An arginine stands out on the helical face recognized here, a positive charge with acidic side chains close by and small or hydrophobic ones along the neighboring turns. It belongs to a CHAD domain-containing protein from Streptomyces, possibly represented by just one domain, and the binder is an antibody Fv. Every structure and binding effect described is a computed estimate that experiments would have to confirm.

Target sequence: MRASQRDADTLTAFEPLRYGARHLLATAETKLAQLPQNTVQSRWVYQLGVLRDALDRLDELHERWLATQDALPTTARPGTADFDDPLAEHHAESWSYLDDWATHGKTLREINSAARKARSPLAPIPLPAPLRRTAARK

Starting Fv: VH: EVQLVESGGGLVQPGGSLRLSCAASGFTFSRFGMHWVRQAPGKGLEWVASILLVRGKTYYADSVKGRFTISADTSKNTAYLQMNSLRAEDTAVYYCARDLAVVGSSGFDYWGQGTLVTVSS VL: DIQMTQSPSSLSASVGDRVTITCRASQSIYGFVAWYQQKPGKAPKLLIYSDSNLASGVPSRFSGSRSGTDFTLTISSLQPEDFATYYCQQEYRRRYTFGQGTKVEIK

Computed backbone of the complex, before any changes:
């Protein structure tokens, strides 16, 4: 029961993350479209494509999972093999698509940073952000 | 200035073929998705086909799949729609449109003026 | 595959009125919606993308929102140049579906 509830809670948590990730991706795609050509790294367009394809596959996988749940016998619930085995397969495939985001996801931050720099050449240039030890660092 | 200009429309008999062109200017063509949308006289908009140039992926509405082919020539900044086995219900103004985002999203921000295709015997 | 049902199919309104147009998806999906304005003899013009983002150059009286599978375009105070036909469009897995349109006419 408790382990089965944790698995159901994990599945539910993926849905808000997928929607939020799609919004972040759409923002980066729009910003990249507006950047001057000489500020664009050639890999960014490819990497956004990989991230978008992964979200499309996750959406397809979600639809297949809903159909699988509808087809389960009424006795299948968290903690039974009839529920837990299909759920485990769903999670395993989901992680393969999430690996693309782990590999290429920082591209979103890179594009956002380039967009901030292009907006105002007169704005103060912020300190590089890779190491922030205290709030007083400038 | 972003500009899209369609050409190649005309009158054709059922079963015939036409090739539409969409000449693009004012933006980095190879970075964007390009789409074809049609509108039958007095009717609404219908998406037809898309090409995402970065990865060379193409997508089609079920009503045209197997008969229409979208393509592009980045050296000419031009997208194409090859239409084969035309039917009367393909009669429409055909627009090309640019995707708002470089890999495709939910908005087409620039459109051409359209080219009319009439399929009748 | 996915159908977008717009309502109403037409409406009459006066300058200054608040106008609301709704689209419903035929299936439960999680795609973004765009809204377009089209005047007779012209190509469509993008108003709203990604559910609620205002396109460049579009007046702020236009807004878009989402509630479940219902998508809404609102014109807060109708102007003379807003009499046109409006279309919603949903993207899902690189396929696009337009609503059938809503004609907004002068009363």
């Amino acid at each position: 029961m408790r382990a089965s509830q944790r698995d159901a809670d994990t599945l539910t948590a993926f849905e808000p993350l997928r929607y939020g990730a799609r919004h972040l991706l759409a923002t980066a795609e729009t910003k990249l479209a507006q950047l001057p050509q000489n500020t664009v790294q050639s890999r960014w367009v490819y990497q956004l494509g990989v991230l978008r394809d992964a979200l499309d596959r996750l959406d397809e996988l979600h639809e297949r999972w809903l159909a699988t749940q509808d087809a389960l016998p009424t006795t299948a619930r968290p903690g039974t093999a009839d529920f837990d085995d299909p759920l485990a397969e769903h999670h395993a495939e989901s992680w393969s698509y999430l690996d693309d985001w782990a590999t290429h996801g920082k591209t979103l931050r890179e594009i956002n940073s380039a967009a901030r720099k292009a907006r105002s050449p007169l704005a103060p240039i912020p300190l590089p952000a890779p190491l922030r030890r205290t709030a007083a660092r400038k | 200035e972003v500009q899209l200009v369609e050409s190649g429309g005309g009158l054709v008999q059922p079963g015939g073929s036409l090739r539409l062109s969409c000449a693009a200017s004012g933006f980095t063509f190879s970075r964007f998705g390009m789409h074809w949308v049609r509108q039958a006289p007095g009717k609404g908009l219908e998406w037809v086909a898309s090409i995402l140039l970065v990865r060379g992926k193409t997508y089609y509405a079920d009503s045209v799949k197997g008969r229409f082919t979208i393509s592009a020539d980045t050296s000419k900044n031009t997208a194409y729609l090859q239409m084969n086995s035309l039917r009367a219900e393909d009669t429409a103004v055909y627009y090309c449109a640019r995707d708002l985002a470089v890999v495709g999203s939910s908005g087409f921000d620039y459109w051409g003026q359209g080219t009319l295709v009439t399929v009748s015997s | 595959d996915i159908q977008m049902t717009q309502s109403p199919s037409s409406l009459s309104a006066s300058v200054g009125d608040r106008v609301t147009i709704t689209c419903r998806a035929s299936q439960s999906i999680y795609g973004f919606v765009a809204w377009y304005q089209q005047k007779p003899g012209k190509a469509p013009k993008l108003l709203i993308y990604s559910d609620s983002n205002l396109a460049s150059g579009v007046p702020s009286r236009f807004s878009g929102s989402r509630s479940g599978t219902d998508f809404t375009l609102t014109i807060s105070s109708l102007q003379p140049e807003d009499f046109a036909t409006y279309y919603c469009q949903q993207e899902y897995r690189r396929r696009y579906t337009f609503g059938q349109g809503t004609k907004v006419e002068i009363k």

Numbering runs sequentially along each chain. Antibody residues carry HC for the heavy chain or LC for the light chain, and unprefixed residues are the target's.

That arginine is R52. In the starting model it forms a salt bridge with LC E91 and a hydrogen bond with the backbone of HC G104. CDR-H3 lies across E29, L32, A33 and L48, with CDR-H1 beside it and CDR-H2 reaching V45, G49 and D53. CDR-L3 faces the acidic run of D56, D59, E60 and E63, while CDR-L1 covers the stretch from Y19 to A26. Each variant is built on the current lead and compared with it, beginning with this design.

The first variant, LC F32R in CDR-L1, has a much lower predicted affinity. The phenylalanine lies against Y19, R22, H23 and A26, and with arginine there the model cannot place the antibody reliably. The likely trouble is that a flat ring suited to this surface gives way to a flexible positive charge next to R22. The phenylalanine stays.

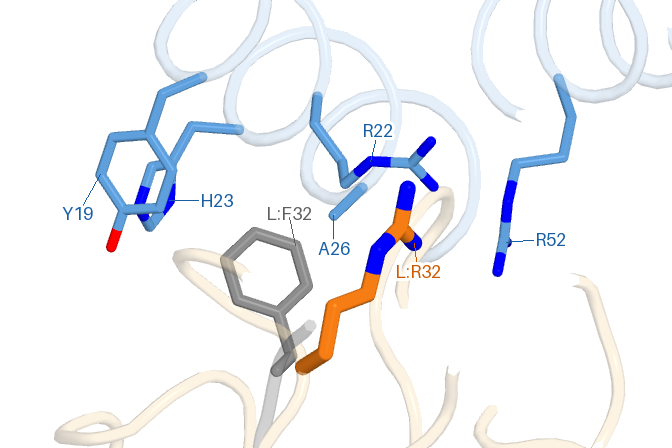
LC F32R overlaid on the earlier pose near Y19, R22, H23, A26 and R52, with the old side chain gray, the new one orange and target residues blue. Here and below, any dashes link polar atoms that lie close in one sampled model; some don't hold up in repeat predictions, and the text doesn't count them.

With HC L52R in CDR-H2, predicted binding is essentially unchanged. Neither leucine nor arginine holds a steady contact with the target. Elsewhere, the HC R31 hydrogen bond to Q37 and the LC E91 salt bridge to R52 disappear without evident cost. The mutation is not kept.

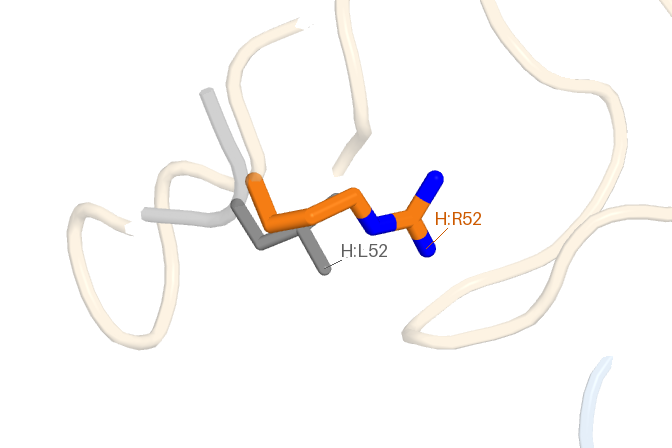
HC L52R, with no target residue near enough to be drawn.

HC F32M, in CDR-H1, also ranks about level with the current lead. Methionine gives up the ring's contact with A33, and neighboring HC R31 loses its hydrogen bond to the backbone of L32. These contacts seem to contribute little here, but nothing is gained either, so the starting design remains in place.

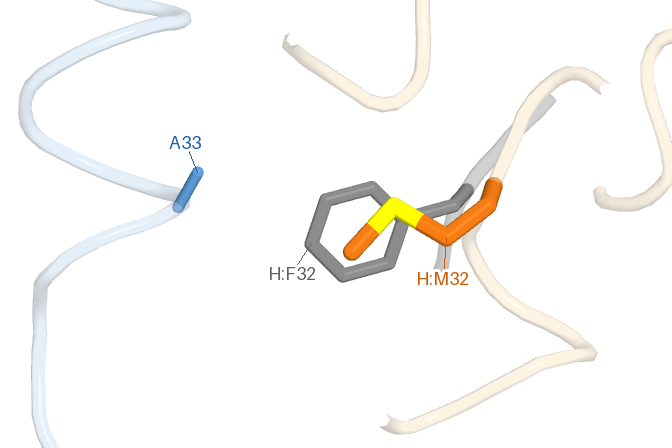
HC F32M beside A33 of the target.

Next comes HC A101G in CDR-H3, and the predicted effect is positive. Alanine rests against E29, whereas glycine only grazes it. Less contact does not itself explain a gain. My inference is that removing the methyl group relieves crowding, or lets the loop adopt a backbone shape that fits the helix better. This variant becomes the current lead.

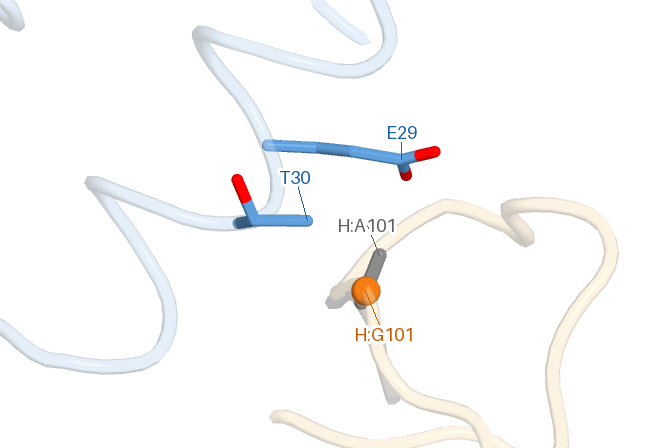
HC A101G next to E29 and T30.

HC L52R, tried on this new background, is far less likely to bind, by the model. The leucine still has no steady target contact, yet the arginine variant yields no trustworthy pose. The contacts do not explain why the same mutation was harmless before. Its effect may depend on the neighboring loops, so tolerance on one background should not be assumed on another. Leucine is retained.

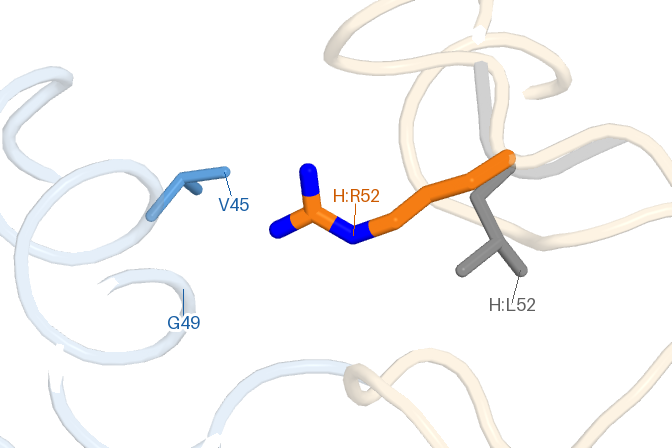
HC L52R overlaid on the earlier pose, near V45 and G49.

Combining HC R31D, HC G101S and LC V33L sharply reduces predicted binding, and the complex cannot be modelled with confidence. In the current lead, HC R31 hydrogen-bonds to the backbone of L32 and L35, something a short carboxylate is poorly equipped to do. Serine restores a side chain at HC 101 beside E29, while LC V33 in CDR-L1 has no consistent contact to lose. The blame cannot be assigned among them, and all three are dropped.

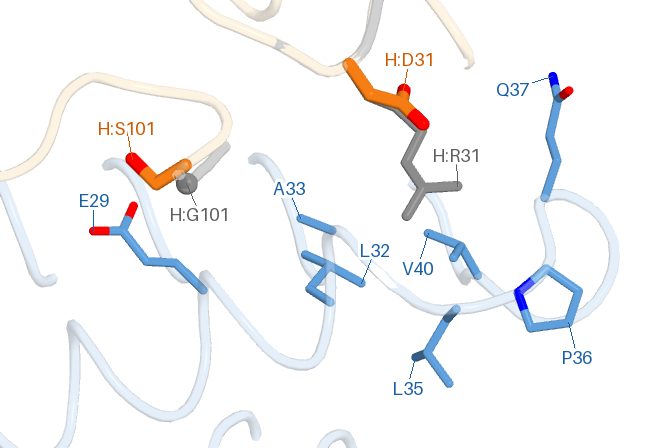
HC R31D and HC G101S overlaid on the earlier pose, by E29, L32, A33, L35 and Q37.

Predicted affinity is higher with HC S106L in CDR-H3. The serine makes no lasting contact, but leucine reaches A26 and E29, and LC F32 regains a contact with A26 that it had in the starting model. A small alanine leaves room on a helix surface, and leucine plausibly fills it while lying along the aliphatic part of the glutamate. The mutation is carried forward.

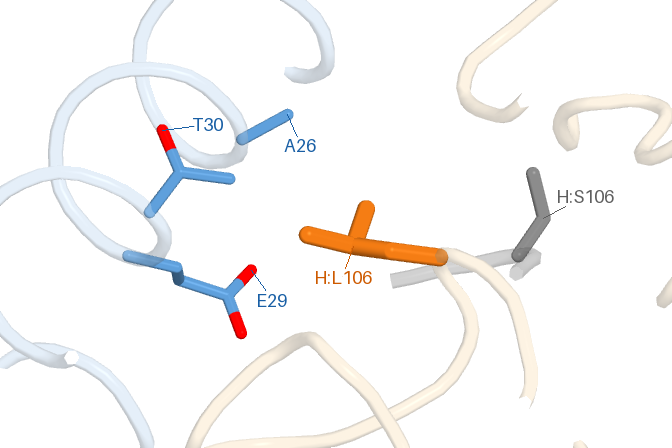
HC S106L with A26, E29 and T30.

A variant carrying HC R31Y, HC S105G and HC D109L ranks better than that lead. At HC 31, an arginine that hydrogen-bonds to Q37 and touches V45 becomes a tyrosine spread over V40, S42 and V45, a largely nonpolar patch suited to a ring. In CDR-H3, HC 105 loses its hydrogen bond to R52 and now just brushes R22 and R52, while HC 109 has no steady contact in either form.

The surroundings adjust too. The HC G104 backbone gains a hydrogen bond to R22, and LC Y30 picks up F14 and a backbone hydrogen bond to R18. The HC K57 salt bridge to D53 and the HC V103 contact with G49 are lost. No single mutation can take the credit, and all three enter the current lead together.

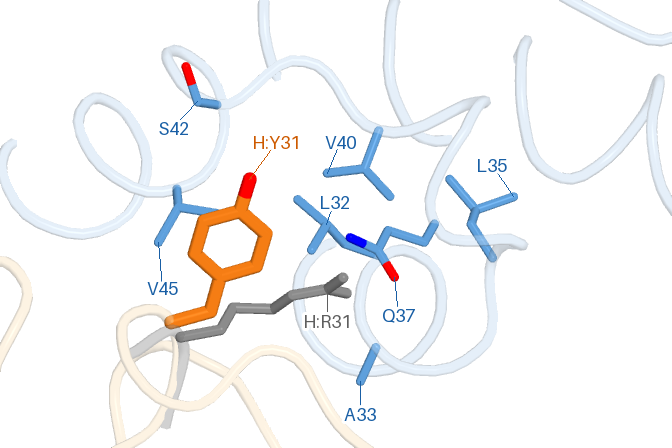
HC R31Y among target residues including Q37, V40, S42 and V45.

For HC G104S in CDR-H3, the predicted effect is negative. The glycine backbone hydrogen-bonds to R22 and R52, whereas serine instead touches A26 and hydrogen-bonds to E29 and the A26 backbone. Meanwhile HC Y31 loses S42, HC L100 loses T30 and HC L106 loses E29. Even a small side chain appears to reseat the loop, and its new bonds do not repay what is disturbed. Glycine stays.

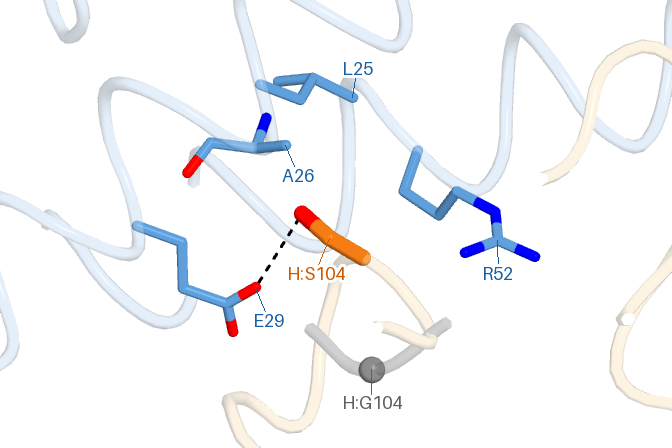
HC G104S with L25, A26, E29 and R52.

Together, HC Y31S, HC R55Y and LC Y92D leave predicted binding much as it was. Serine abandons the V40, S42 and V45 patch. In CDR-H2, tyrosine keeps the contact with G49 and trades the D53 salt bridge for packing and a hydrogen bond at V45, the latter to its backbone. In CDR-L3, aspartate replaces a ring that lies on D59 and hydrogen-bonds to E63, putting like charges close together. LC Y30 also loses F14 and E15, and LC R94 its salt bridge to D56.

The contacts do not readily account for so mild a result. The new tyrosine may compensate, but it is not tested alone. The current lead is unchanged.

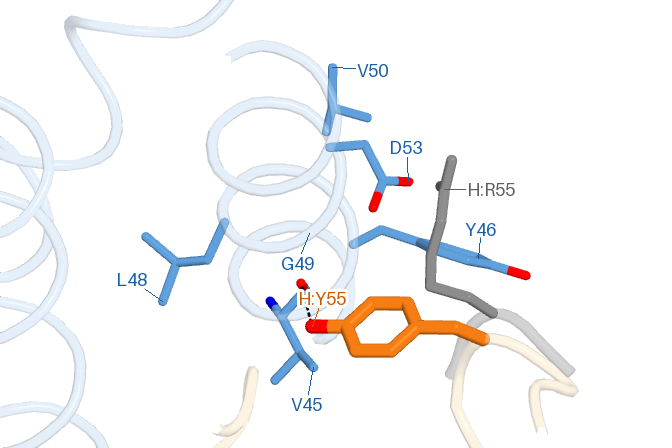
HC R55Y near V45, Y46, G49 and D53.

The combination of HC V54F, HC G101H and HC G105D ranks far worse, with no dependable pose to inspect. Phenylalanine adds bulk where the CDR-H2 valine already meets V45. The other two mutations put side chains on CDR-H3 glycines that skim the target, one at E29 and one at R22 and R52. Aspartate might seem a natural partner for those arginines, but any benefit is invisible in this company. Crowding is a reasonable guess, and none of the three is kept.

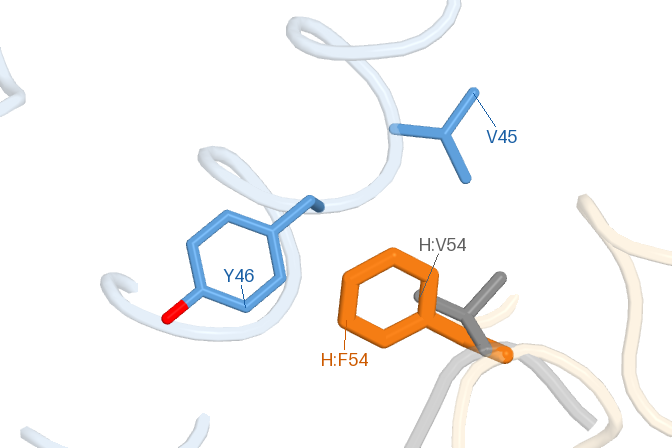
HC V54F overlaid on the earlier pose beside V45 and Y46.

HC V54I on its own makes no appreciable difference to predicted affinity. Isoleucine preserves the contact with V45 and extends to Y46. The position evidently accepts a slightly larger branched side chain without rewarding the extra contact, so valine remains.

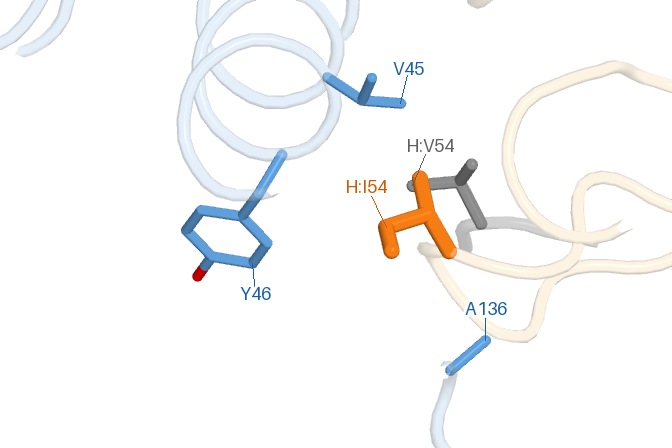
HC V54I with V45, Y46 and A136.

With HC Y31F, HC L100Y and HC G101Y, predicted binding is greatly reduced. The antibody shifts on the target, and of the CDR-H1 ring's former partners only S42 remains. In CDR-H3, HC 100 moves from T30 to A33, and HC 101 from the edge of E29 to L32 and A33. The backbone hydrogen bonds from HC V102 and HC V103 to E29 vanish, as does the HC F32 contact with A33. HC R55 gains packing against D53, but HC K57 ends up near the like charge of R57. The two new tyrosines probably push the loop out of its seat, although their effects are not isolated. The variant is set aside.

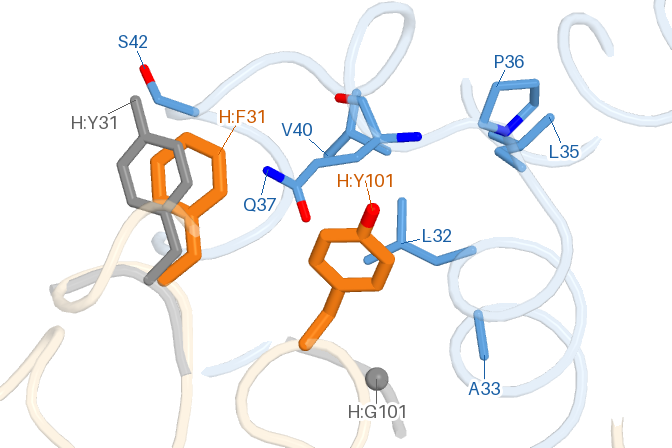
HC G101Y and HC Y31F near L32, A33, Q37, V40 and S42, with the old binder overlaid on the new pose.

LC I29F in CDR-L1 is about as likely to bind as the current lead, by the model. Isoleucine only just reaches E15, and the phenylalanine interacts through its backbone, which hydrogen-bonds to Y19. LC Y30 loses its bond to R18. In CDR-H3, backbone bonding to E29 passes from HC V102 and HC V103 to HC G104, and HC V102 gains A33. This looks like an even exchange, and the mutation is not adopted.

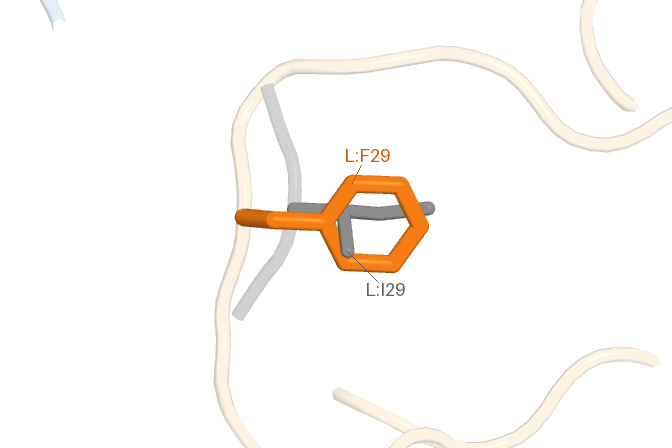
LC I29F, with no target residue close enough to appear.

Introducing HC G101P, HC G104K and LC S28D lowers predicted affinity steeply, and the model finds no convincing placement. Proline restricts the backbone next to E29, and lysine brings bulk and positive charge to the position that bonds with R22 and R52. In CDR-L1, aspartate replaces a serine at the margin of E15, another acid. Each is a plausible liability, but they cannot be separated here, and all are discarded.

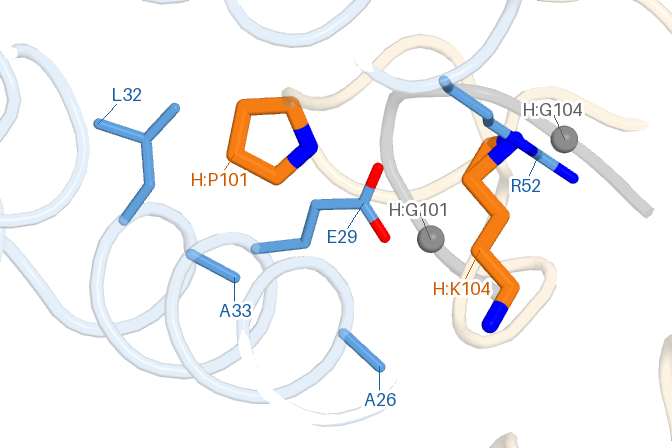
HC G104K and HC G101P near A26, E29, L32, A33 and R52.

The best design overall therefore carries HC R31Y, A101G, S105G, S106L and D109L, with the light chain untouched. It ranks far better than the start, and its predicted interface is moderately confident.

Final Fv: VH: EVQLVESGGGLVQPGGSLRLSCAASGFTFSYFGMHWVRQAPGKGLEWVASILLVRGKTYYADSVKGRFTISADTSKNTAYLQMNSLRAEDTAVYYCARDLGVVGGLGFLYWGQGTLVTVSS VL: DIQMTQSPSSLSASVGDRVTITCRASQSIYGFVAWYQQKPGKAPKLLIYSDSNLASGVPSRFSGSRSGTDFTLTISSLQPEDFATYYCQQEYRRRYTFGQGTKVEIK

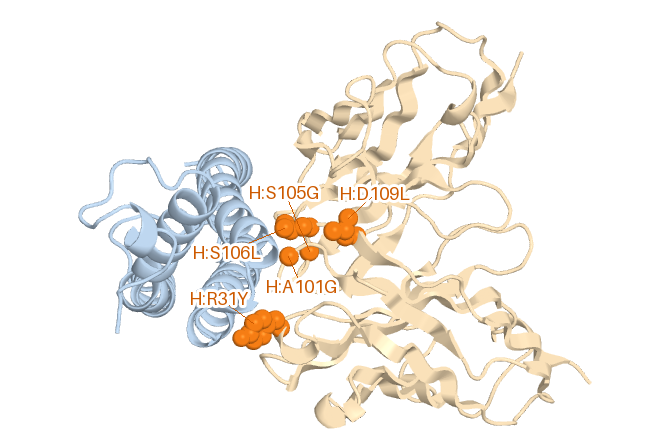
The whole final complex, with the target pale blue, the binder pale orange and side chains that differ from the start as orange spheres.

For this target, the predictions favor a CDR-H3 that brings its backbone close to the helices, bonding to E29, R22 and R52. That means glycine at HC 101 and HC 104, with nonpolar side chains around them: HC V102 and HC V103 against L48 and its neighbors, and leucine at HC 106 over A26 and E29. They also favor an aromatic ring at LC 32 on the Y19 to A26 surface, and accept valine or isoleucine at HC 54 against V45. Tyrosine at HC 31 and glycine at HC 105 fit the best model, though their individual value is unresolved.

The modelled interface also uses LC Y30 around F14 and R18, and matches charges, with LC E91 opposite R52 and HC R55, LC R93 and LC R94 along the acidic run from D53 to E63. Some of these salt bridges can be lost with little predicted cost. The predictions argue against arginine at LC 32, arginine at HC 52 on the improved background, and even a serine at HC 104. Any side chain at HC 101 deserves caution, since alanine ranks below glycine and every combination that replaces the glycine fares much worse.